# Reshaping a nanobody interface against a lipocalin-like protein

The target was a lipocalin-like domain-containing protein from Flavihumibacter.

Target sequence: MKKLFWLTITICFLGSCKKAIEKKKEDIVLDAMTNGQWYVHSFREGSKDITGDFAPYSFQFYRDGRVSALSEGSEDKGTWAADVDARTITSDFPNAADPVRKLNAAWKITDNSWDYVKAETTVQGIKNLLHLKKK

Starting nanobody, numbered sequentially along the chain: QVQLQESGGGLVQAGGSLRLSCVASGRNVSILTAVWFRQAPGKERKFVAAIIGSRTNYAESVKGRFTISRDNAKNTVHLQMNSLKPEDTAVYYCHSLISNLNEAYWGKGTQVTVSS

Folding the sequences together gives this model.
């Protein structure tokens, strides 16, 4: 029994095992992001706090790579993808105006759990800090 | 200065094929995302296909006929359009988020005309 567990670990050294682990990590990220809706808890654009601009919005992520920015009576449609190895989430809302347009970036994840994500990006030399939480 | 340029449009008979390209030019740029839109005269710009990371998405009207792909070495995104229909006639625009700038750009568009 205990010796068989050791043999199982040894089998998982091939390139196929690496791909399986990466697939599981991706599925965990997809489960976390797509379960429930998110809101912007804080957004700093350089030294400027623009969190209030995001107050009307919630965000629904979908496993097929769609994301919706939802406000009363309106919807901005976008796309998103996670890159587990790079620890990034990229989003793009092609037709959105500000503030949703400010989410169009590759976001480097700096801290996360099942119910929050902290991320950063740089746009034209200005560092933006994003903190998403589940509703 | 970053620019996106579409190419590969033209006149084709129904049932034919075209391959569109969207090339990002500029110093030290690379494509993070690409979205193809199309706009028929007097109509709103409509989503066609997107590629972001390893994921692709298609409008239902083109699914199975169009294929989006990316060539990172050439900073190019392609839209392979097969089994073309007159309804596919439009100006096709590329929209892309560019790495290192995290800014989105639109191309000038390329005309696709499908005759019956």

All structures and binding effects described here were predicted by computation rather than measured.

## The CDR2 and CDR3 contacts

The first round put lysine in place of binder Asn57, and scoring placed the variant below the starting design. In CDR2, the asparagine had hydrogen-bonded to the backbone of target Asp64. No reliable pose emerged for the variant, but a longer, positive side chain may have been poorly suited to a site near target Arg66.

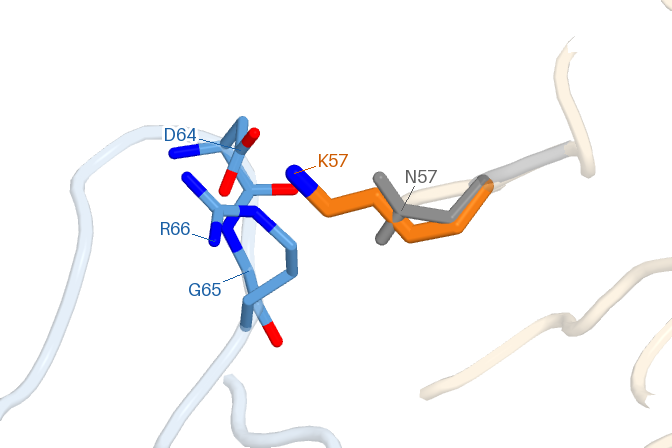
Lysine in place of Asn57, overlaid on the earlier pose near target Asp64, Gly65 and Arg66, with the old side chain gray, the new one orange and target residues blue. Dashes in these pictures mark polar contacts in a single prediction; the text follows the consensus of the predictions, so the two can differ.

Round 2 tested aspartate in place of binder Leu97. Versus the current lead, still the starting design, this variant was predicted to be the weaker binder. The CDR3 leucine had rested against target Asn104 and Ala105. The variant could not be placed with confidence, plausibly because a short, charged group was a poor substitute for that nonpolar packing.

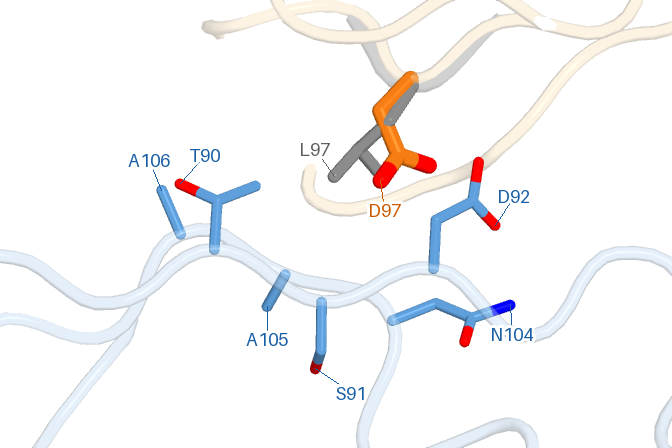
Aspartate in place of Leu97, overlaid on the earlier pose near target Asp92, Asn104 and Ala105.

With arginine in place of its Glu103 in round 3, the nanobody was expected to bind more loosely. This CDR3 glutamate had both lain against and hydrogen-bonded to Gln124, in a target loop. Arginine reversed the charge and added length, and without a dependable pose neither effect could be singled out.

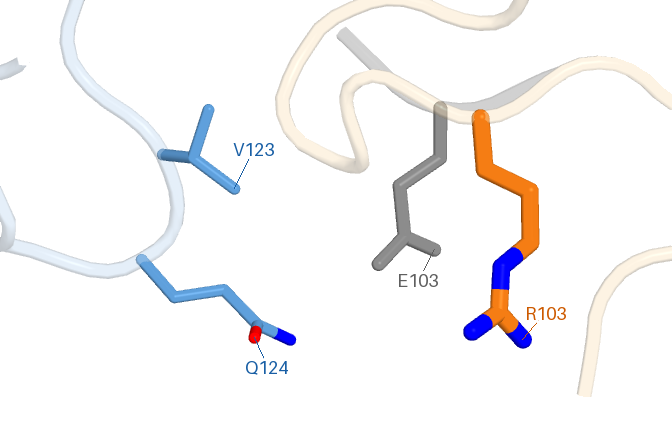
Arginine in place of Glu103, beside target Val123 and Gln124.

Round 4 put leucine in place of the same Glu103, and the prediction ranked it below the current lead. A leucine side chain could not supply the hydrogen bond to target Gln124, but the variant's pose was uncertain, leaving open whether polarity or shape mattered more.

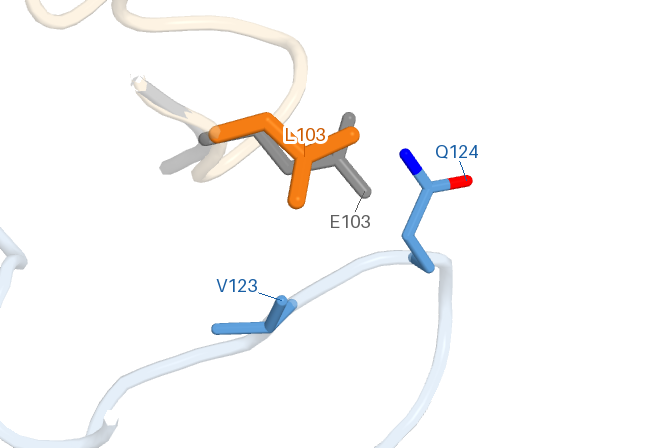
Leucine in place of Glu103, overlaid on the earlier pose near target Val123 and Gln124.

Round 5 combined three binder mutations: tyrosine in place of Leu32 in CDR1, and lysine in place of His95 and leucine in place of Asn102 in CDR3. Against the current lead, the variant was modelled as the weaker binder. Leu32 had only grazed target Ala106, whereas His95 had hydrogen-bonded to target Asp92 and leaned on Pro94. Asn102 had packed against target Ala105 and formed hydrogen bonds to Thr121 and the backbones of Ala106 and Thr122. No convincing pose was found, and the loss could not be assigned to any one mutation.

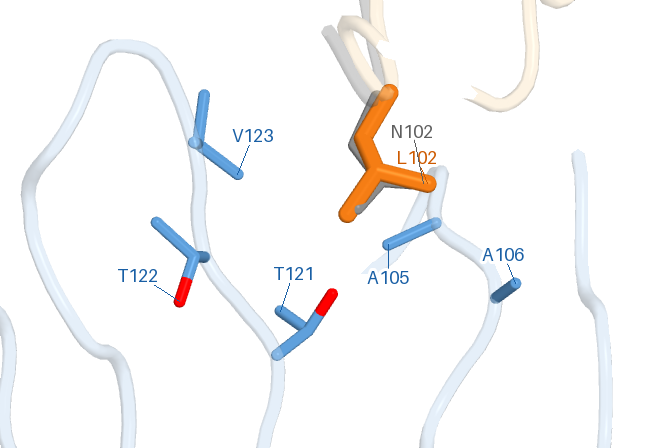
Leucine in place of Asn102, overlaid on the earlier pose near target Ala105, Ala106, Thr121 and Thr122.

Once methionine stood in place of binder Asn102, the only mutation of round 6, predicted binding loosened. The new contacts could not be established, but methionine lacks the amide that lets asparagine both donate and accept hydrogen bonds. Losing the links to target Ala106, Thr121 and Thr122 was therefore a likely cause. The starting design remained the current lead.

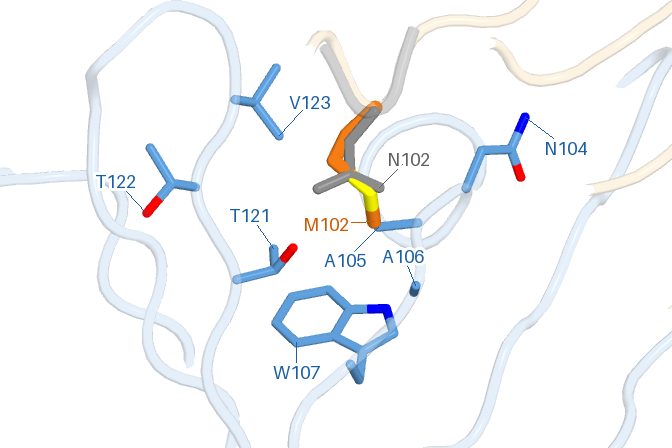
Methionine in place of Asn102, overlaid on the earlier pose near target Ala105, Ala106, Thr121 and Thr122.

## CDR1 and CDR3 along the target strands

Round 7 introduced leucine in place of binder Val35, in CDR1. Scoring placed the variant far above the current lead, which it replaced. Valine had made only glancing contact with target Asp92 and Pro94, and leucine extended this light contact to Thr79. Elsewhere, binder His95 gained packing against target Asp92, while binder Asn57 lost its hydrogen bond to the target Asp64 backbone. The longer side chain may have filled spare room, although these modest changes did not fully explain so large a gain.

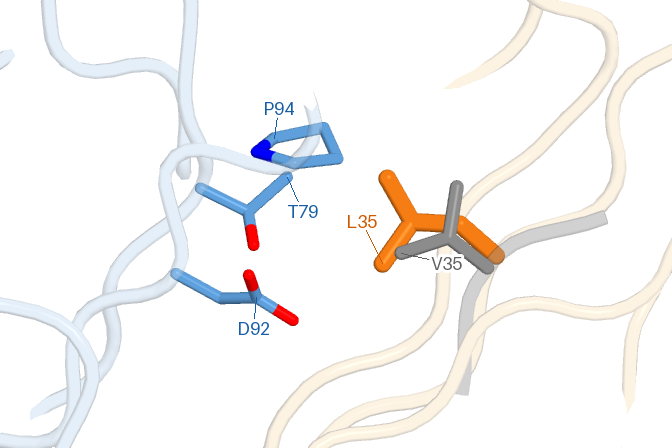
Leucine in place of Val35, facing target Thr79, Asp92 and Pro94.

Round 8 altered CDR3 with tyrosine in place of His95, aspartate in place of Leu101 and valine in place of Glu103. Versus the current lead, this was predicted to be a far weaker binder. His95 had engaged target Asp92 and Pro94, Leu101 had brushed target Val123 and Gln124, and Glu103 had hydrogen-bonded to that glutamine. With no trustworthy pose, the result counted against the combination without identifying a responsible residue.

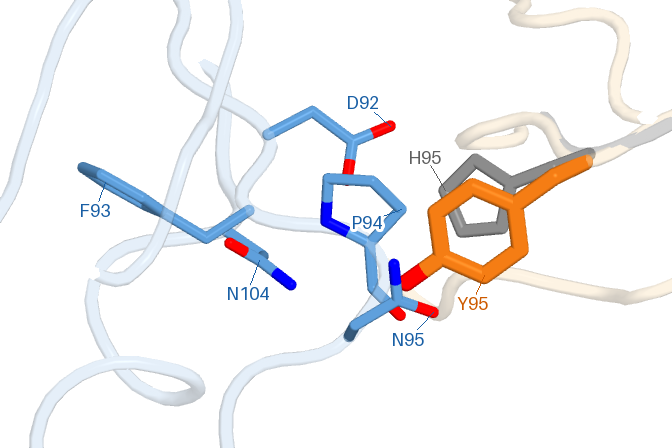
Tyrosine in place of His95, overlaid on the earlier pose near target Asp92, Pro94 and Asn104.

Given proline in place of its Thr56 and isoleucine in place of its Leu97 in round 9, the nanobody was expected to bind much more loosely. Thr56, in CDR2, had scarcely reached target Asp64, while Leu97 had packed against target Asp92, Asn104 and Ala105. The variant's placement was uncertain. Proline might have constrained the backbone, or the earlier branching of isoleucine might have disturbed the packing.

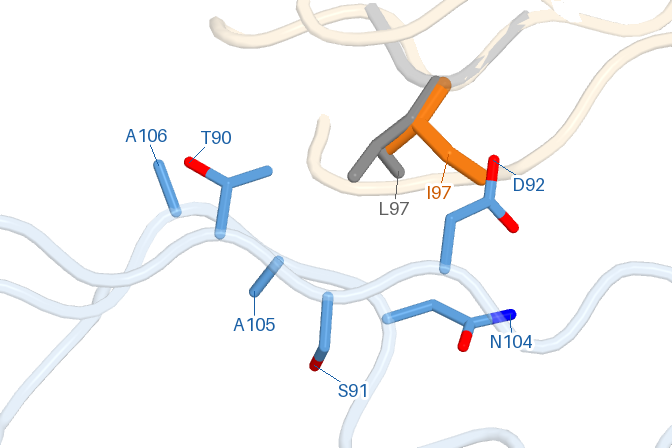
Isoleucine in place of Leu97, overlaid on the earlier pose near target Asp92, Asn104 and Ala105.

Round 10 gave the binder tyrosine in place of Leu35, glycine in place of Asn100 and aspartate in place of Leu101. The prediction put this variant above the current lead, and all three mutations were carried forward. Where leucine had made only light contact, Tyr35 packed against target Thr79 and Pro94 and hydrogen-bonded to the Thr79 side chain and the backbones of Thr79 and Asp92. Position 100 had no persistent contact before or after, and Asp101 grazed target Val123 but no longer Gln124.

Packing also appeared between binder Phe37 and target Asn95 and between binder Arg55 and target Asp64, while binder Leu32 lost its packing against target Ala106. The contacts suggested tyrosine as the main contributor, but this round did not isolate it.

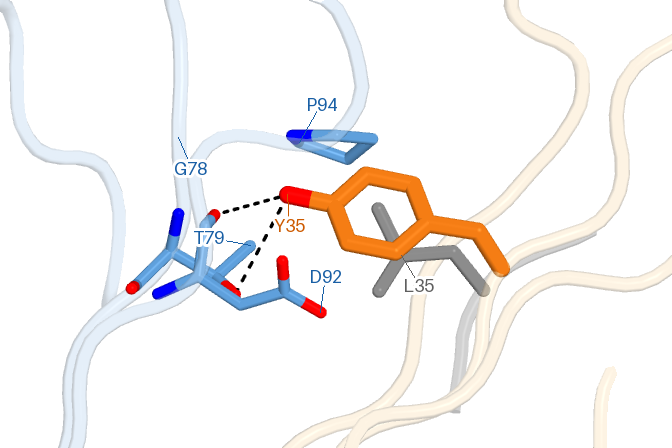
Tyrosine in place of Leu35, facing target Gly78, Thr79, Asp92 and Pro94.

Round 11 tested glutamate in place of binder Asp101. Relative to the current lead, the variant was computed to be a far weaker binder. Glutamate kept the charge and added one methylene group, brushing target Asn104 as well as Val123. Gains elsewhere included a backbone hydrogen bond between binder Gly100 and target Gln124, but binder Leu32, Phe37 and Arg55 lost their packing against target Thr90, Asn95 and Asp64, respectively. This suggested a shift across the interface, though it did not clearly account for the size of the loss.

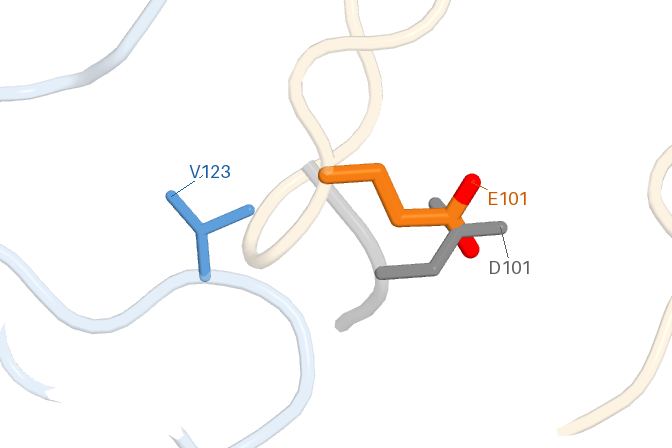
Glutamate in place of Asp101 near target Val123, with the earlier binder overlaid on the new pose.

With methionine in place of binder Leu97 in round 12, modelled binding became much looser. Leucine had packed against target Asp92, Asn104 and Ala105, whereas methionine retained only Ala105. Binder Tyr35 gained packing against target Asp92, and binder Phe37 lost it against target Asn95. Hydrophobicity alone thus seemed insufficient at position 97, where the forked end of leucine probably fitted better than a flexible, unbranched chain.

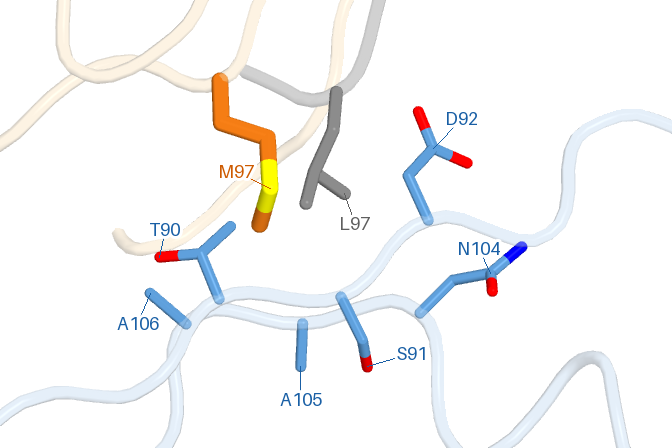
Methionine in place of Leu97, beside target Asp92, Asn104 and Ala105.

## The surface around target Thr79, Asp92 and Pro94

Round 13 put valine in place of binder Tyr35, and scoring placed the variant far below the current lead. No reliable pose was obtained. Valine had neither the ring nor the hydroxyl of tyrosine, so it presumably could not sustain the contacts with target Thr79, Asp92 and Pro94.

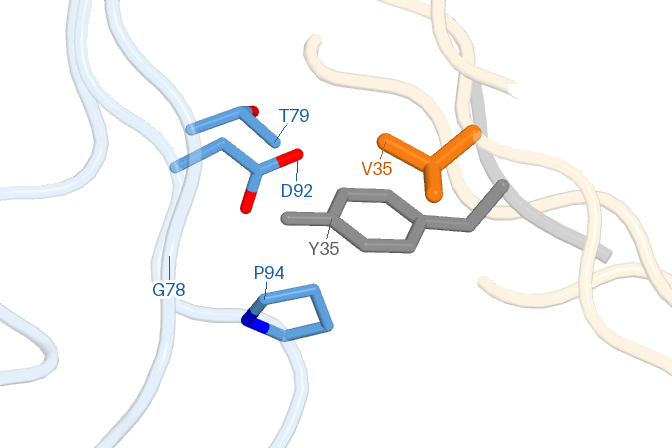
Valine in place of Tyr35, facing target Gly78, Thr79, Asp92 and Pro94.

Round 14 paired valine in place of binder Tyr35 with leucine in place of Glu103. Versus the current lead, this was predicted to be a much weaker binder. Val35 lost the tyrosine's hydrogen bonds and only skimmed target Thr79 and Pro94, while Leu103 exchanged a hydrogen bond to target Gln124 for packing. Binder Leu32, Phe37 and Arg55 also lost packing contacts. Valine alone had already produced a large drop, and the leucine did not rescue it.

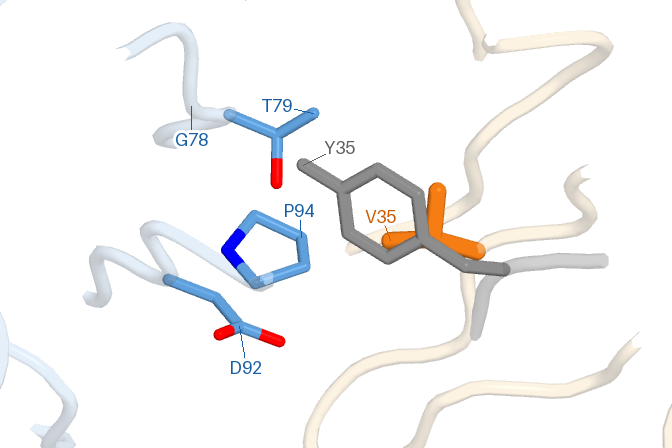
Valine in place of Tyr35, shown with target Gly78, Thr79, Asp92 and Pro94.

Once tyrosine stood in place of its His95 in round 15, the nanobody was predicted to bind more tightly, and this variant became the current lead. Like histidine, tyrosine hydrogen-bonded to target Asp92 and packed against Asp92 and Pro94. Binder Tyr35 gained packing against target Asp92, binder Leu32 exchanged target Thr90 for Ala106, and framework Trp106 lost its packing against target Pro94. The larger ring may have filled the site better while keeping a donor for the carboxylate. Its part in the unfavorable combination of round 8 had therefore been a poor guide to its effect alone on this later design.

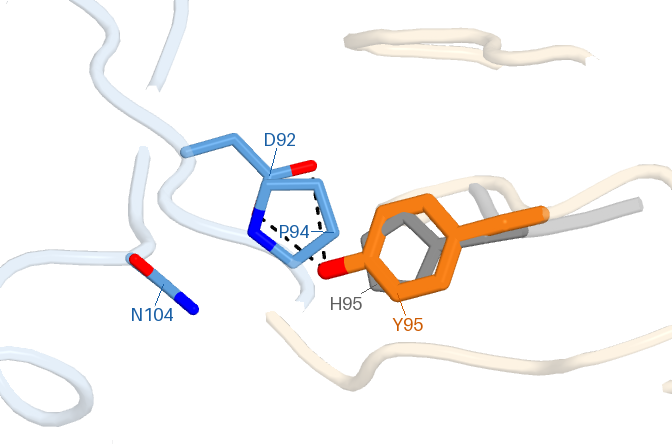
Tyrosine in place of His95, beside target Asp92, Pro94 and Asn104.

Round 16 tested valine in place of binder Tyr35 on this background, and the prediction ranked it far below the current lead. Tyr35 had packed against target Thr79, Asp92 and Pro94 and hydrogen-bonded to the first two. The variant had no dependable pose, and Tyr95 apparently could not compensate for the missing ring.

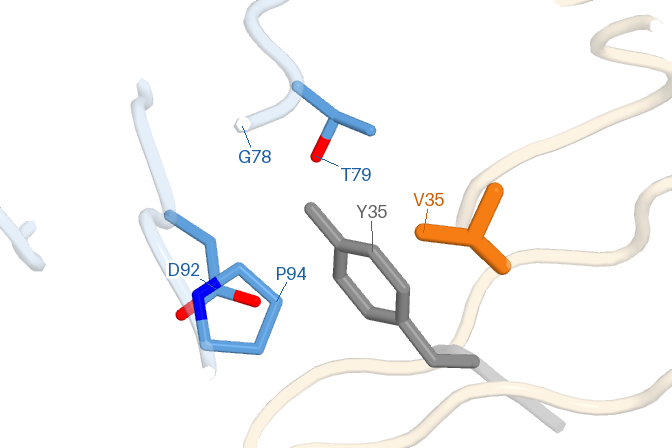
Valine in place of Tyr35, near target Gly78, Thr79, Asp92 and Pro94.

Round 17 put glutamate in place of binder Tyr95. Compared with the current lead, the variant was expected to be a far weaker binder. Its contacts could not be defined, but the mutation removed the ring that had lain against target Asp92 and Pro94, and probably brought a repelling negative charge close to that aspartate.

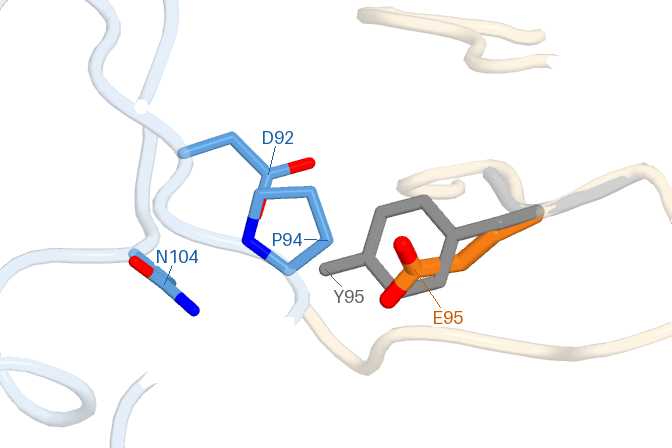
Glutamate in place of Tyr95, overlaid on the earlier pose near target Asp92, Pro94 and Asn104.

With serine in place of binder Thr33 and valine in place of Glu103 in round 18, predicted binding tightened, and both mutations were kept. In CDR1, Ser33 preserved the threonine's hydrogen bond and packing with target Asp92 despite lacking a methyl group. Val103 still packed against target Gln124 but gave up the hydrogen bond, which was evidently dispensable in this setting. The contacts did not explain the gain, and neither mutation could be credited alone.

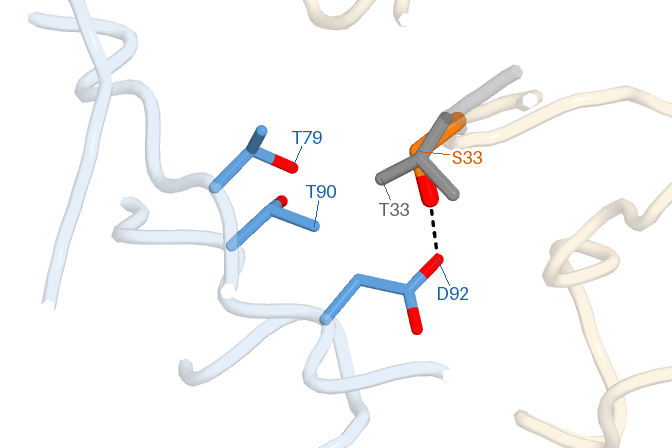
Serine in place of Thr33, beside target Thr79, Thr90 and Asp92.

## The interface as a whole

The design from round 18 was the best overall and was predicted to bind far better than the starting nanobody. It differed by Ser33, Tyr35, Tyr95, Gly100, Asp101 and Val103, and its interface was modelled with confidence.

Final sequence: QVQLQESGGGLVQAGGSLRLSCVASGRNVSILSAYWFRQAPGKERKFVAAIIGSRTNYAESVKGRFTISRDNAKNTVHLQMNSLKPEDTAVYYCYSLISGDNVAYWGKGTQVTVSS

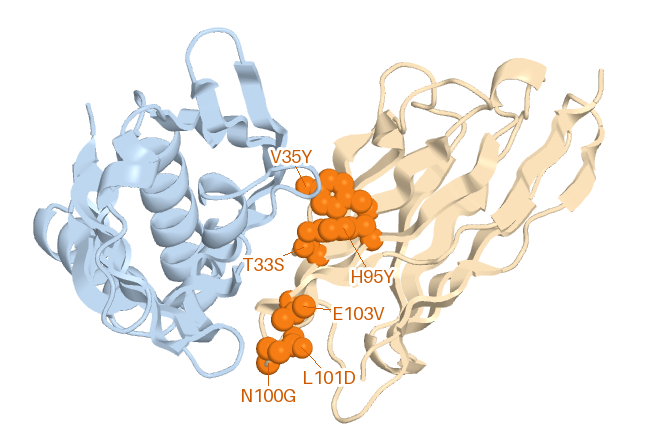
The final complex, with the target pale blue, the binder pale orange and the side chains that differ from the start as orange spheres.

The predictions favored a binder that met target Thr79, Asp92 and Pro94 with aromatic rings and neutral hydrogen-bond donors: tyrosines at positions 35 and 95, accompanied by a small hydroxyl residue at 33. In CDR3 they also favored leucine at 97, against target Asp92, Asn104 and Ala105, and asparagine at 102, bridging to target Ala106, Thr121 and Thr122. Asparagine was preferred to lysine at 57, beside the target Asp64 backbone. Binder Phe37, Ile52 and Arg55 supplied further contacts but were never varied, while Gly100, Asp101 and Val103 entered only in combinations.

The predictions argued against a small side chain at binder position 35, an acid at 95 or 97, methionine at 97 or 102, and arginine or leucine at 103. Even seemingly conservative mutations could be costly, since glutamate in place of Asp101 and methionine in place of Leu97 each caused a large predicted loss.